User: The target is an Escherichia coli protein containing a ParB-like nuclease domain.

Target sequence: MKKQDFKVLKTKDLYPFPDNPFHVAEDETLSELAESIKEFGIVTPIITRPKEDGNGYEVIAGQRRVRASELAGINTVPALSCP

Starting minibinder: SREELRRRLAELQQQLLQLMQEFEEVGDRIQRRNQKMLRAIKRAIEAGADDEEVARLIRKFEESLRESEEIIEAYIARVDAIFQQIAQVEQALQ

Modelled complex:
């Protein structure tokens, strides 16, 4: 298995994975996550894949963390990239 | 046949989406566990715990991070394998 590249990505460059039916519930657990992210940041990097057109990244895992970061007013997230 | 290839593609796409859904929950649990450990370290420092107690908590947190990295790496390998199979089927369908 190849080592994955670690990056800090801007949330504006993140896109949902096509046809993924998963939706982030806007509930109190999301609000609690946002408060924790404000205090500690994201400890567990999200997982992304570069978009085919080269303009941004599709989120493979970590949609809740991205949404929580936006609620916390944090515009960057740590990410690992699938090849 | 093209029908068999399309059926295989749909199966792979479903496997990928299922894996992504399962790992979203795993990633949430890992994040919450590591946050709890960081909070425990912060509380210990604020309470004036001695250096030995803080060091013990930090070592537990570091062990949790190593475990998290192994889990994430295993997930990435599984996703990458599915993407490679999808690419092969898509190429054959051209």
């Amino acid at each position: 298995m190849k080592k994955q590249d670690f990056k800090v990505l801007k949330t504006k460059d993140l896109y949902p994975f096509p046809d993924n039916p998963f939706h982030v519930a806007e509930d109190e657990t999301l609000s609690e996550l946002a408060e924790s992210i404000k205090e500690f940041g994201i400890v567990t990097p999200i997982i992304t894949r570069p978009k085919e057109d080269g303009n941004g990244y599709e989120v493979i895992a970590g949609q809740r963390r991205v949404r929580a970061s936006e609620l916390a007013g944090i515009n960057t997230v740590p990410a690992l990239s699938c090849p | 046949s093209r029908e068999e290839l399309r059926r295989r593609l749909a199966e792979l796409q479903q496997q990928l989406l299922q894996l992504m859904q399962e790992f979203e929950e795993v990633g949430d649990r890992i994040q919450r566990r590591n946050q709890k450990m960081l909070r425990a370290i912060k509380r210990a420092i604020e309470a004036g715990a001695d250096d030995e107690e803080v060091a013990r908590l930090i070592r537990k947190f570091e062990e949790s991070l190593r475990e998290s990295e192994e889990i994430i790496e295993a997930y990435i390998a599984r996703v990458d394998a599915i993407f490679q199979q999808i690419a092969q089927v898509e190429q054959a369908l051209q």

All structures and substitution effects here are computed predictions, not measurements.

True or false: the binder substitution E69A strengthens binding to the target.

Reply: False; predicted binding is essentially unchanged. Position 69, on the binder's second helix, makes no consistent target contact as either glutamate or alanine. The starting design remains the running best.

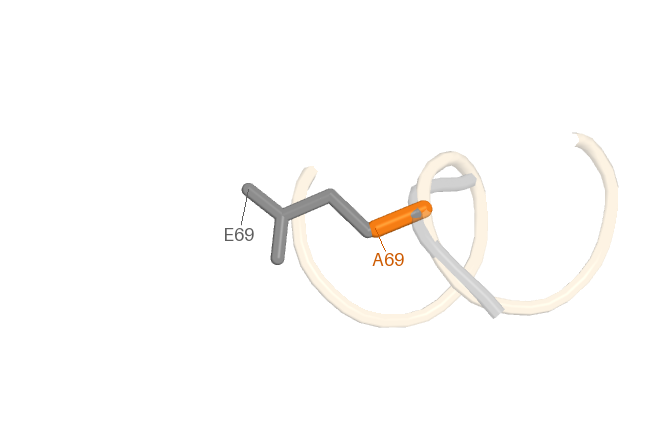
E69A, with no target residue near enough to draw; close-ups show old side chains gray, new ones orange and target residues blue. Dashes in these pictures mark polar contacts in a single prediction; some don't hold up in repeat predictions, and the text doesn't count them.

User: State whether M20Y/E24Y is favourable or unfavourable for binding.

Reply: Strongly unfavourable, as predicted. On the binder's first helix, M20 lies against target F17 and I60, while E24 hydrogen-bonds to the backbone of target G62, Q63 and R64. The mutant cannot be placed reliably on the target. The tyrosines may be too bulky, though neither can be blamed individually.

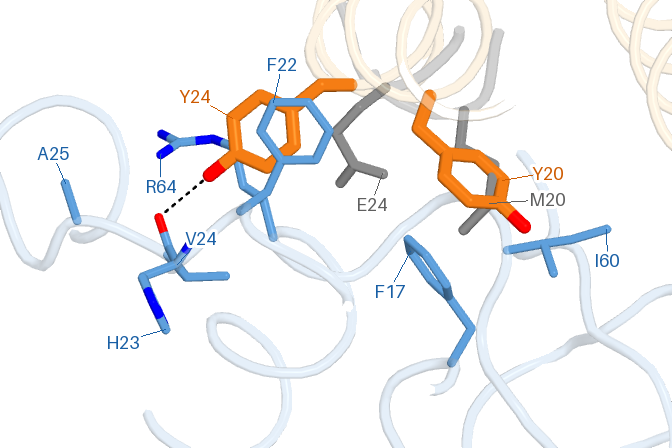
M20Y/E24Y with target F17, F22, I60 and R64.

User: Say whether K42N/F83M hurts or helps binding.

Reply: It hurts predicted binding badly. On the first helix, N42 loses the lysine's salt bridge to target E39 and only grazes target F40. On the second, M83 keeps the phenylalanine's partners, target F17, R49 and I60, but nearby contacts with target L80, C82 and P83 disappear. Lost charge pairing and a looser fit could both contribute.

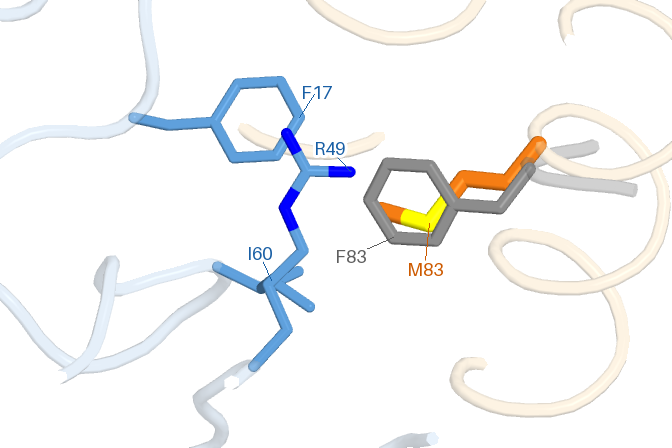
F83M with target F17, R49 and I60.

User: Will I30R/D80S let the binder engage the target more strongly?

Reply: Yes, more strongly in the prediction. R30 rests against target T44 as isoleucine did, and S80 has less contact with target P83 than aspartate had. Binder F23 gains target A61 and binder F83 gains target C82, suggesting subtle resettling, though neither substitution can take sole credit. This mutant becomes the running best.

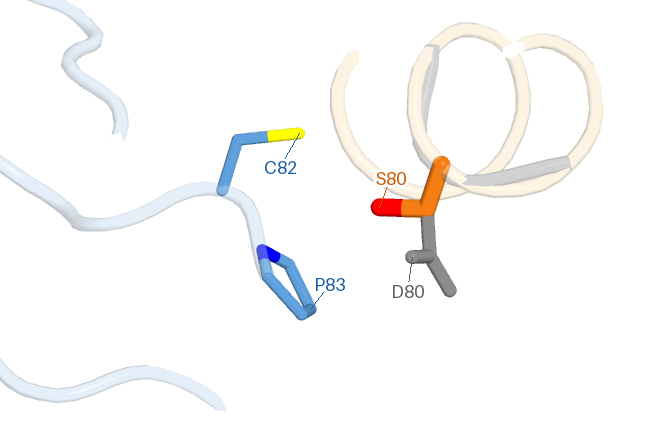
D80S with target C82 and P83.

User: True or false: E24L/Q31M strengthens binding.

Reply: False; predicted binding gets much weaker. Binder E24 and Q31 both hydrogen-bond to target backbone, Q31 at G41, V43 and T44. L24 only brushes target Q63, while M31 nestles among target L33, I42, V43, T44 and R65 without those bonds. Losing both polar anchors together may explain the drop.

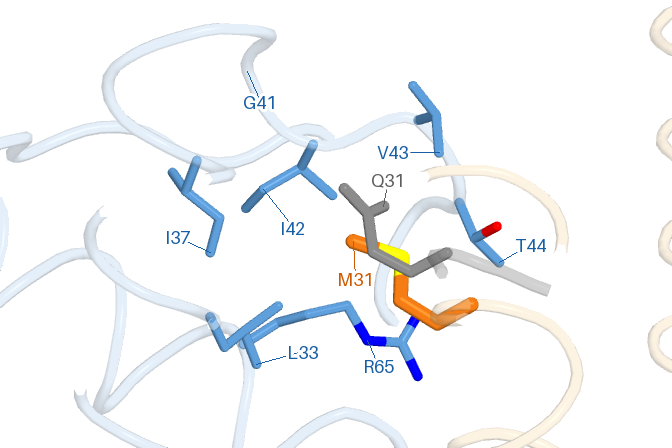
Q31M with target L33, I42, V43, T44 and R65.

User: State whether R32F is favourable or unfavourable.

Reply: Neither; the prediction looks neutral. This first-helix position has no lasting target contact before or after, so the ring adds nothing evident. The running best keeps R32.

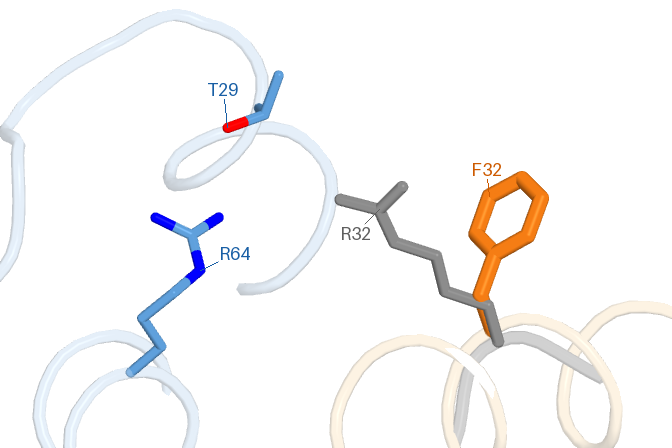
R32F with target T29 and R64.

User: Say whether I72T hurts or helps.

Reply: Neither, by the prediction. On the second helix, threonine touches target I47 just as isoleucine does, so a smaller, more polar branched residue seems sufficient. The running best is unchanged.

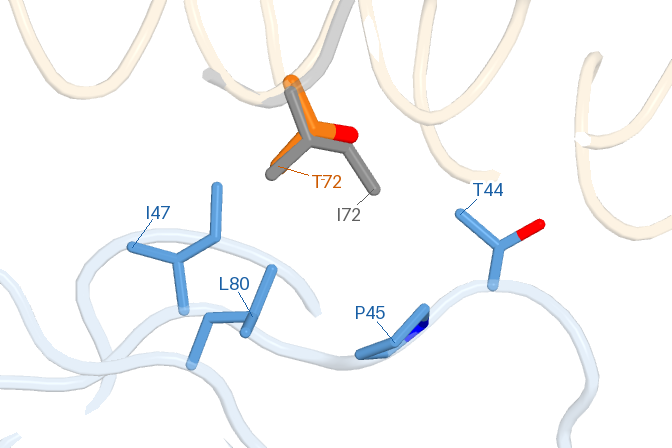
I72T with target T44, P45, I47 and L80.

User: Will E73Y let the binder engage more strongly?

Reply: No, it is expected to bind about as strongly. Binder E73 skims target Q4, whereas tyrosine reaches target M1. That contact at the chain's tip is probably too peripheral to matter.

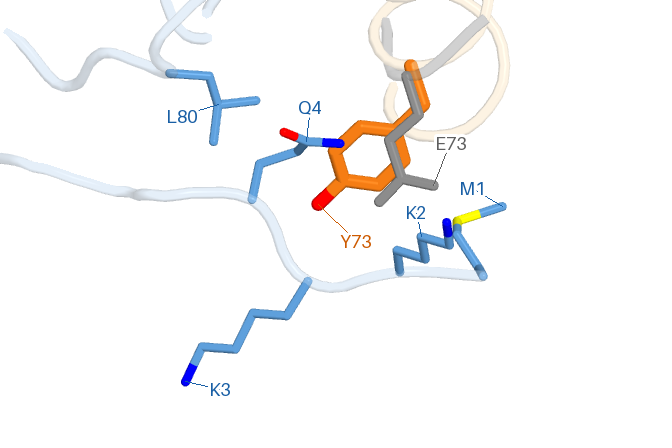
E73Y with target M1, Q4 and L80.

User: True or false: Q31I/R32Y strengthens binding.

Reply: False; modelled binding is essentially unchanged. I31 gives up the glutamine's hydrogen bonds but sits against target T44 and R65, and Y32 just reaches target E32. Hydrogen bonding at binder position 31 therefore appears dispensable in this setting, where binder E24 is still present.

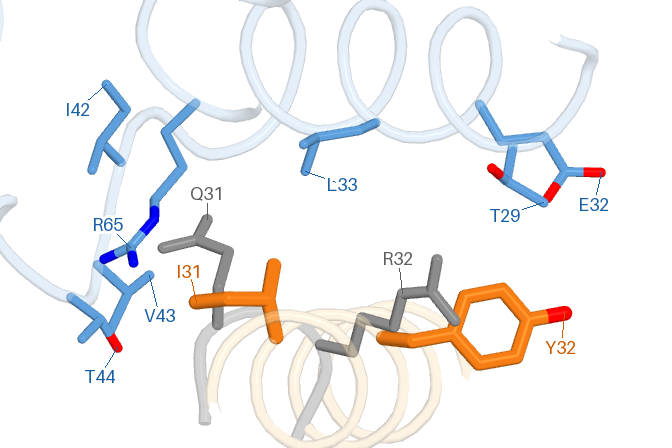
Q31I/R32Y with target E32, T44 and R65.

User: State whether N34W/I72W is favourable or unfavourable.

Reply: Unfavourable in the prediction. W34 keeps the asparagine's contact with target V43 and adds T44. W72 leaves target I47 for T44, P45 and L80, while binder F83 loses target C82. Two large rings converging on the same target loop may disturb the fit.

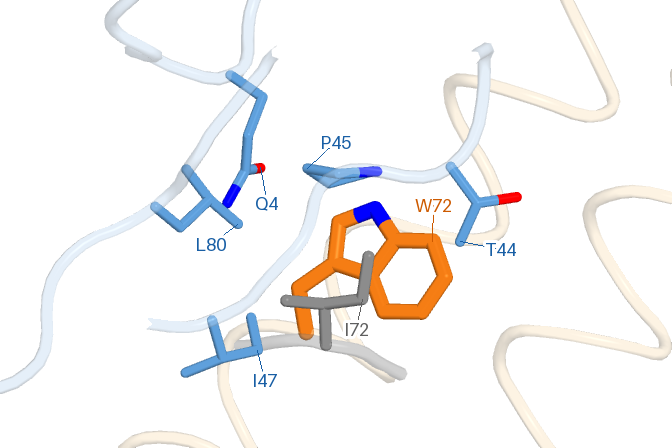
I72W with target T44, P45, I47 and L80.

User: Say whether Q31E hurts or helps.

Reply: It helps predicted binding. Like glutamine, E31 hydrogen-bonds to the backbone of target V43 and T44, and it adds a bond to the T44 side chain. Binder Q35 takes over the bond to target G41. A carboxylate plausibly suits these backbone NH groups and the nearby positive charge of target R65. Q31E joins the running best.

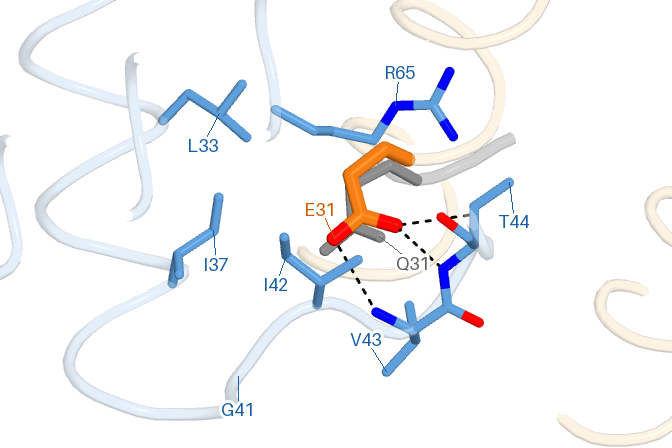
Q31E with target G41, V43, T44 and R65.

User: Will Q21N let the binder engage more strongly?

Reply: No, about as strongly, according to the prediction. Either amide makes only glancing contact with target F22, so shortening this first-helix side chain seems to matter little.

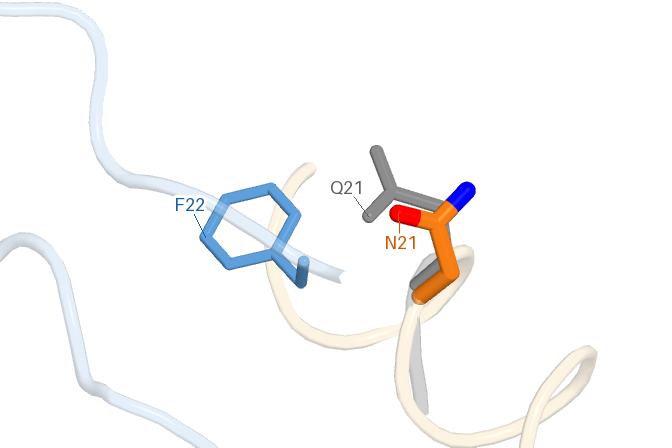
Q21N with target F22.

User: True or false: D28L/I76N strengthens binding.

Reply: False; computed binding is essentially unchanged. L28 loses the aspartate's salt bridge to target R64 but lies against R64 and L33, possibly compensating. N76 keeps the isoleucine's contacts with target I47, L80 and C82, losing Q4. Neither substitution is carried forward.

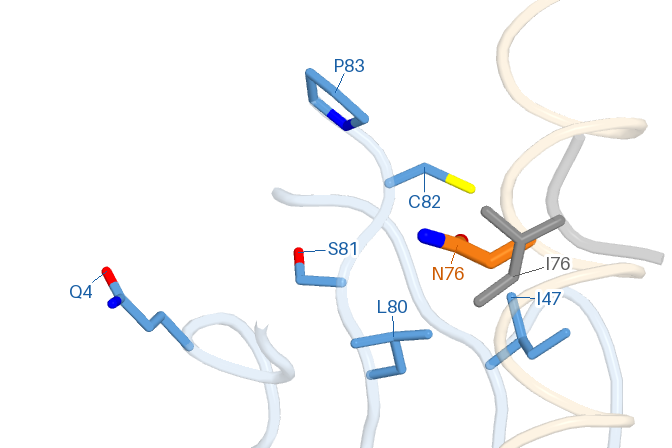
I76N with target Q4, I47, L80 and C82.

User: State whether E24A/I76L is favourable or unfavourable.

Reply: Neither; it is predicted to be neutral. A24 gives up the bonds to target G62, Q63 and R64 and touches A61, while L76 retains only target C82. Binder D28 switches its salt bridge from target R64 to R65. The glutamate's bonds are thus not essential here, perhaps because alanine fits easily and binder E31 remains anchored.

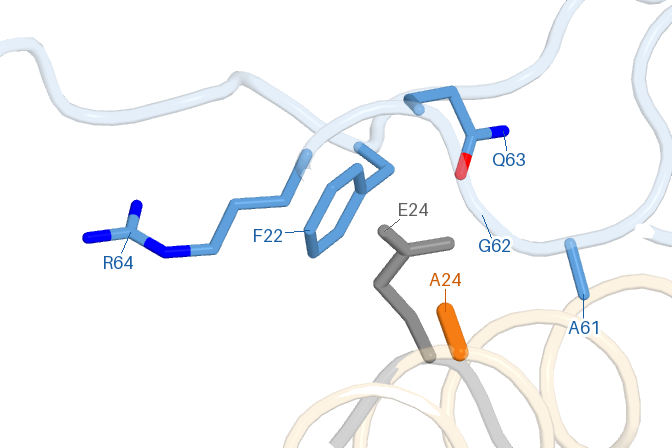
E24A with target F22, A61, G62, Q63 and R64.

User: Say whether L17Q/L65Q hurts or helps.

Reply: Neither, as modelled. Binder Q17 trades the leucine's contacts with target N20 and P21 for a hydrogen bond to the target's D19 backbone. Binder Q65 bonds to the backbone of target V43, which leucine only grazed. These new bonds may merely replace bonds to water.

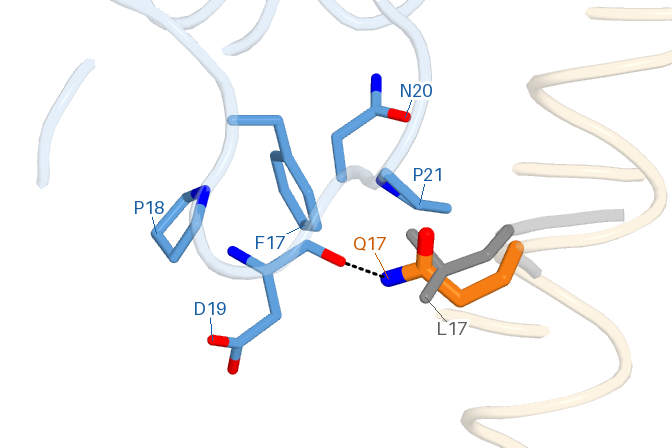
L17Q with target D19, N20 and P21.

User: Will L38V/R39H let the binder engage more strongly?

Reply: No, predicted binding is about as strong. Both first-helix positions still lean on target F40, although H39 loses the arginine's hydrogen bond to target S36. Smaller side chains apparently cover the ring adequately.

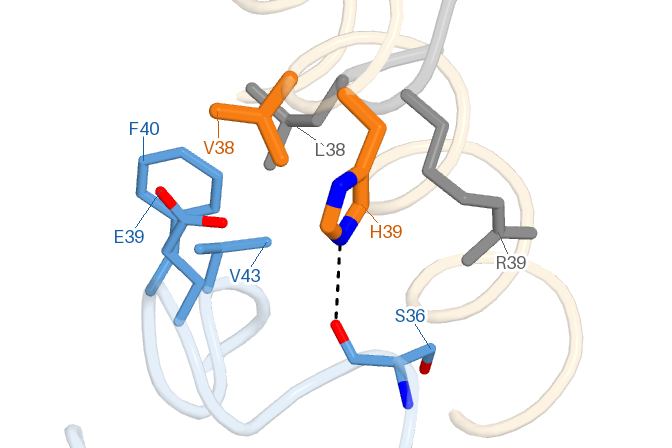
L38V/R39H with target S36, E39, F40 and V43.

User: True or false: Q88A strengthens binding.

Reply: False; predicted binding is essentially unchanged. Position 88, late in the binder's second helix, has no steady partner on the target with either side chain.

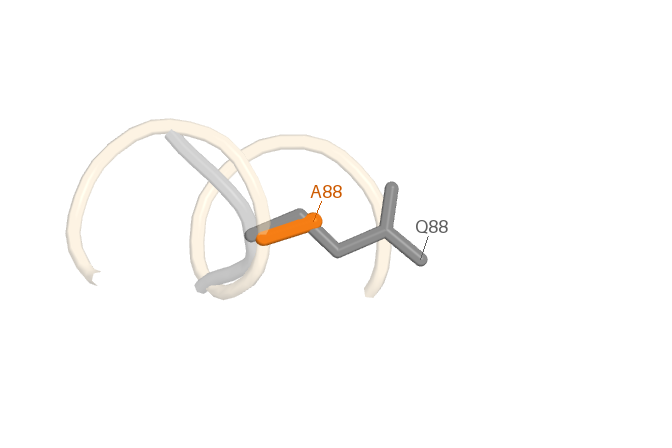
Q88A, with no target residue near enough to draw.

User: State whether G27T/L65D is favourable or unfavourable.

Reply: Favourable, by the prediction. Binder G27 hardly reaches target T44 and R65, whereas threonine hydrogen-bonds to R65. Binder D65, like leucine, only skims target V43. Elsewhere, binder F23 gains target I60 and binder E69 engages target Q4. The threonine's bond is a plausible cause, but the substitutions are not separated. Both enter the running best.

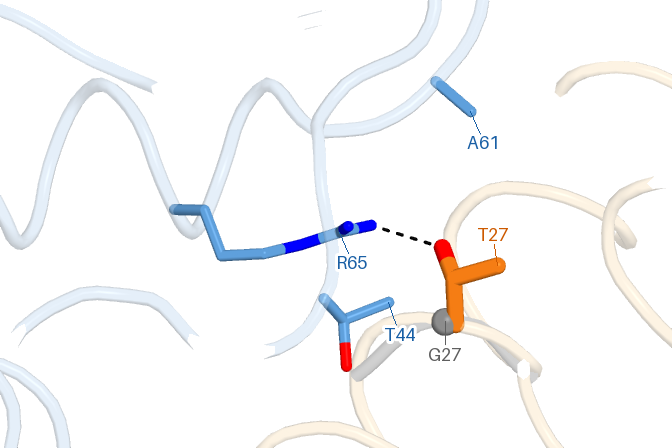
G27T with target T44, A61 and R65.

User: Say whether E24P/L38Y hurts or helps.

Reply: It hurts greatly in the prediction. P24 keeps only target F22 and loses the glutamate's backbone bonds, while Y38 meets target F40 as leucine did. Neighbouring binder F23 loses target I47 and I60. Since alanine is tolerated at 24, helix distortion by proline seems likelier than lost bonds alone, though the tyrosine may contribute.

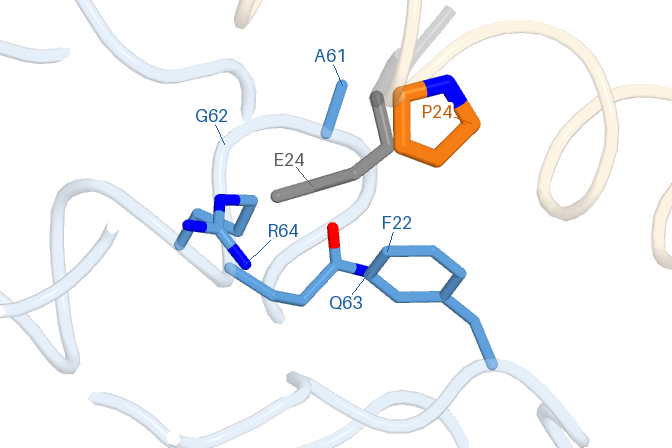
E24P with target F22, G62, Q63 and R64.

User: Which design is best overall?

Reply: The one carrying G27T/I30R/Q31E/L65D/D80S, which is predicted to bind far better than the start.

Final sequence: SREELRRRLAELQQQLLQLMQEFEEVTDRRERRNQKMLRAIKRAIEAGADDEEVARLIRKFEESDRESEEIIEAYIARVSAIFQQIAQVEQALQ

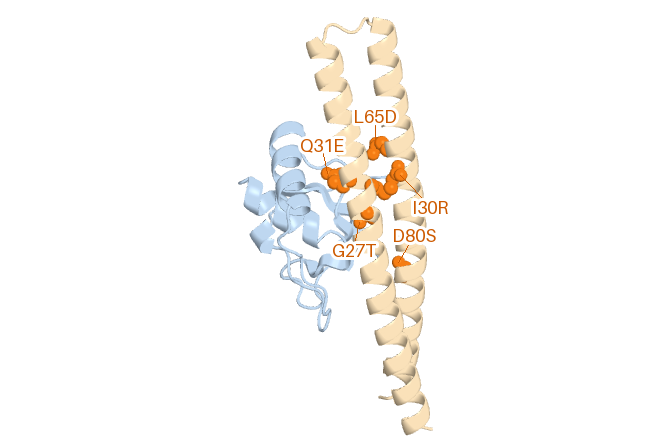
The final complex, with target pale blue, binder pale orange and side chains that differ from the start as orange spheres.

User: What does this target want from a binder?

Reply: The predictions favor a polar centre on the first helix. Binder E31, the only individually demonstrated gain, bonds to target V43 and T44. Beside it, a small hydroxyl side chain, T27, reaches target R65, and the acids E24 and D28 meet the target's G62 to R64 stretch, though each acid can be replaced in some combinations.

The favored design also covers target F17, I47, I60 and C82 with hydrophobic side chains, chiefly binder L16, M20, F23, V79 and F83. At the other end, binder L38, R39 and K42 surround target F40, with the positive charges pairing with target E39. Binder positions 17, 21, 32, 69, 72, 73, 76 and 88 tolerate at least some change.

The combinations to avoid are tyrosines at binder 20 and 24, tryptophans at 34 and 72, E24L/Q31M, E24P/L38Y and K42N/F83M. Individual blame is uncertain, but together they suggest avoiding added bulk at close contacts, proline within the first helix, and simultaneous loss of polar anchors.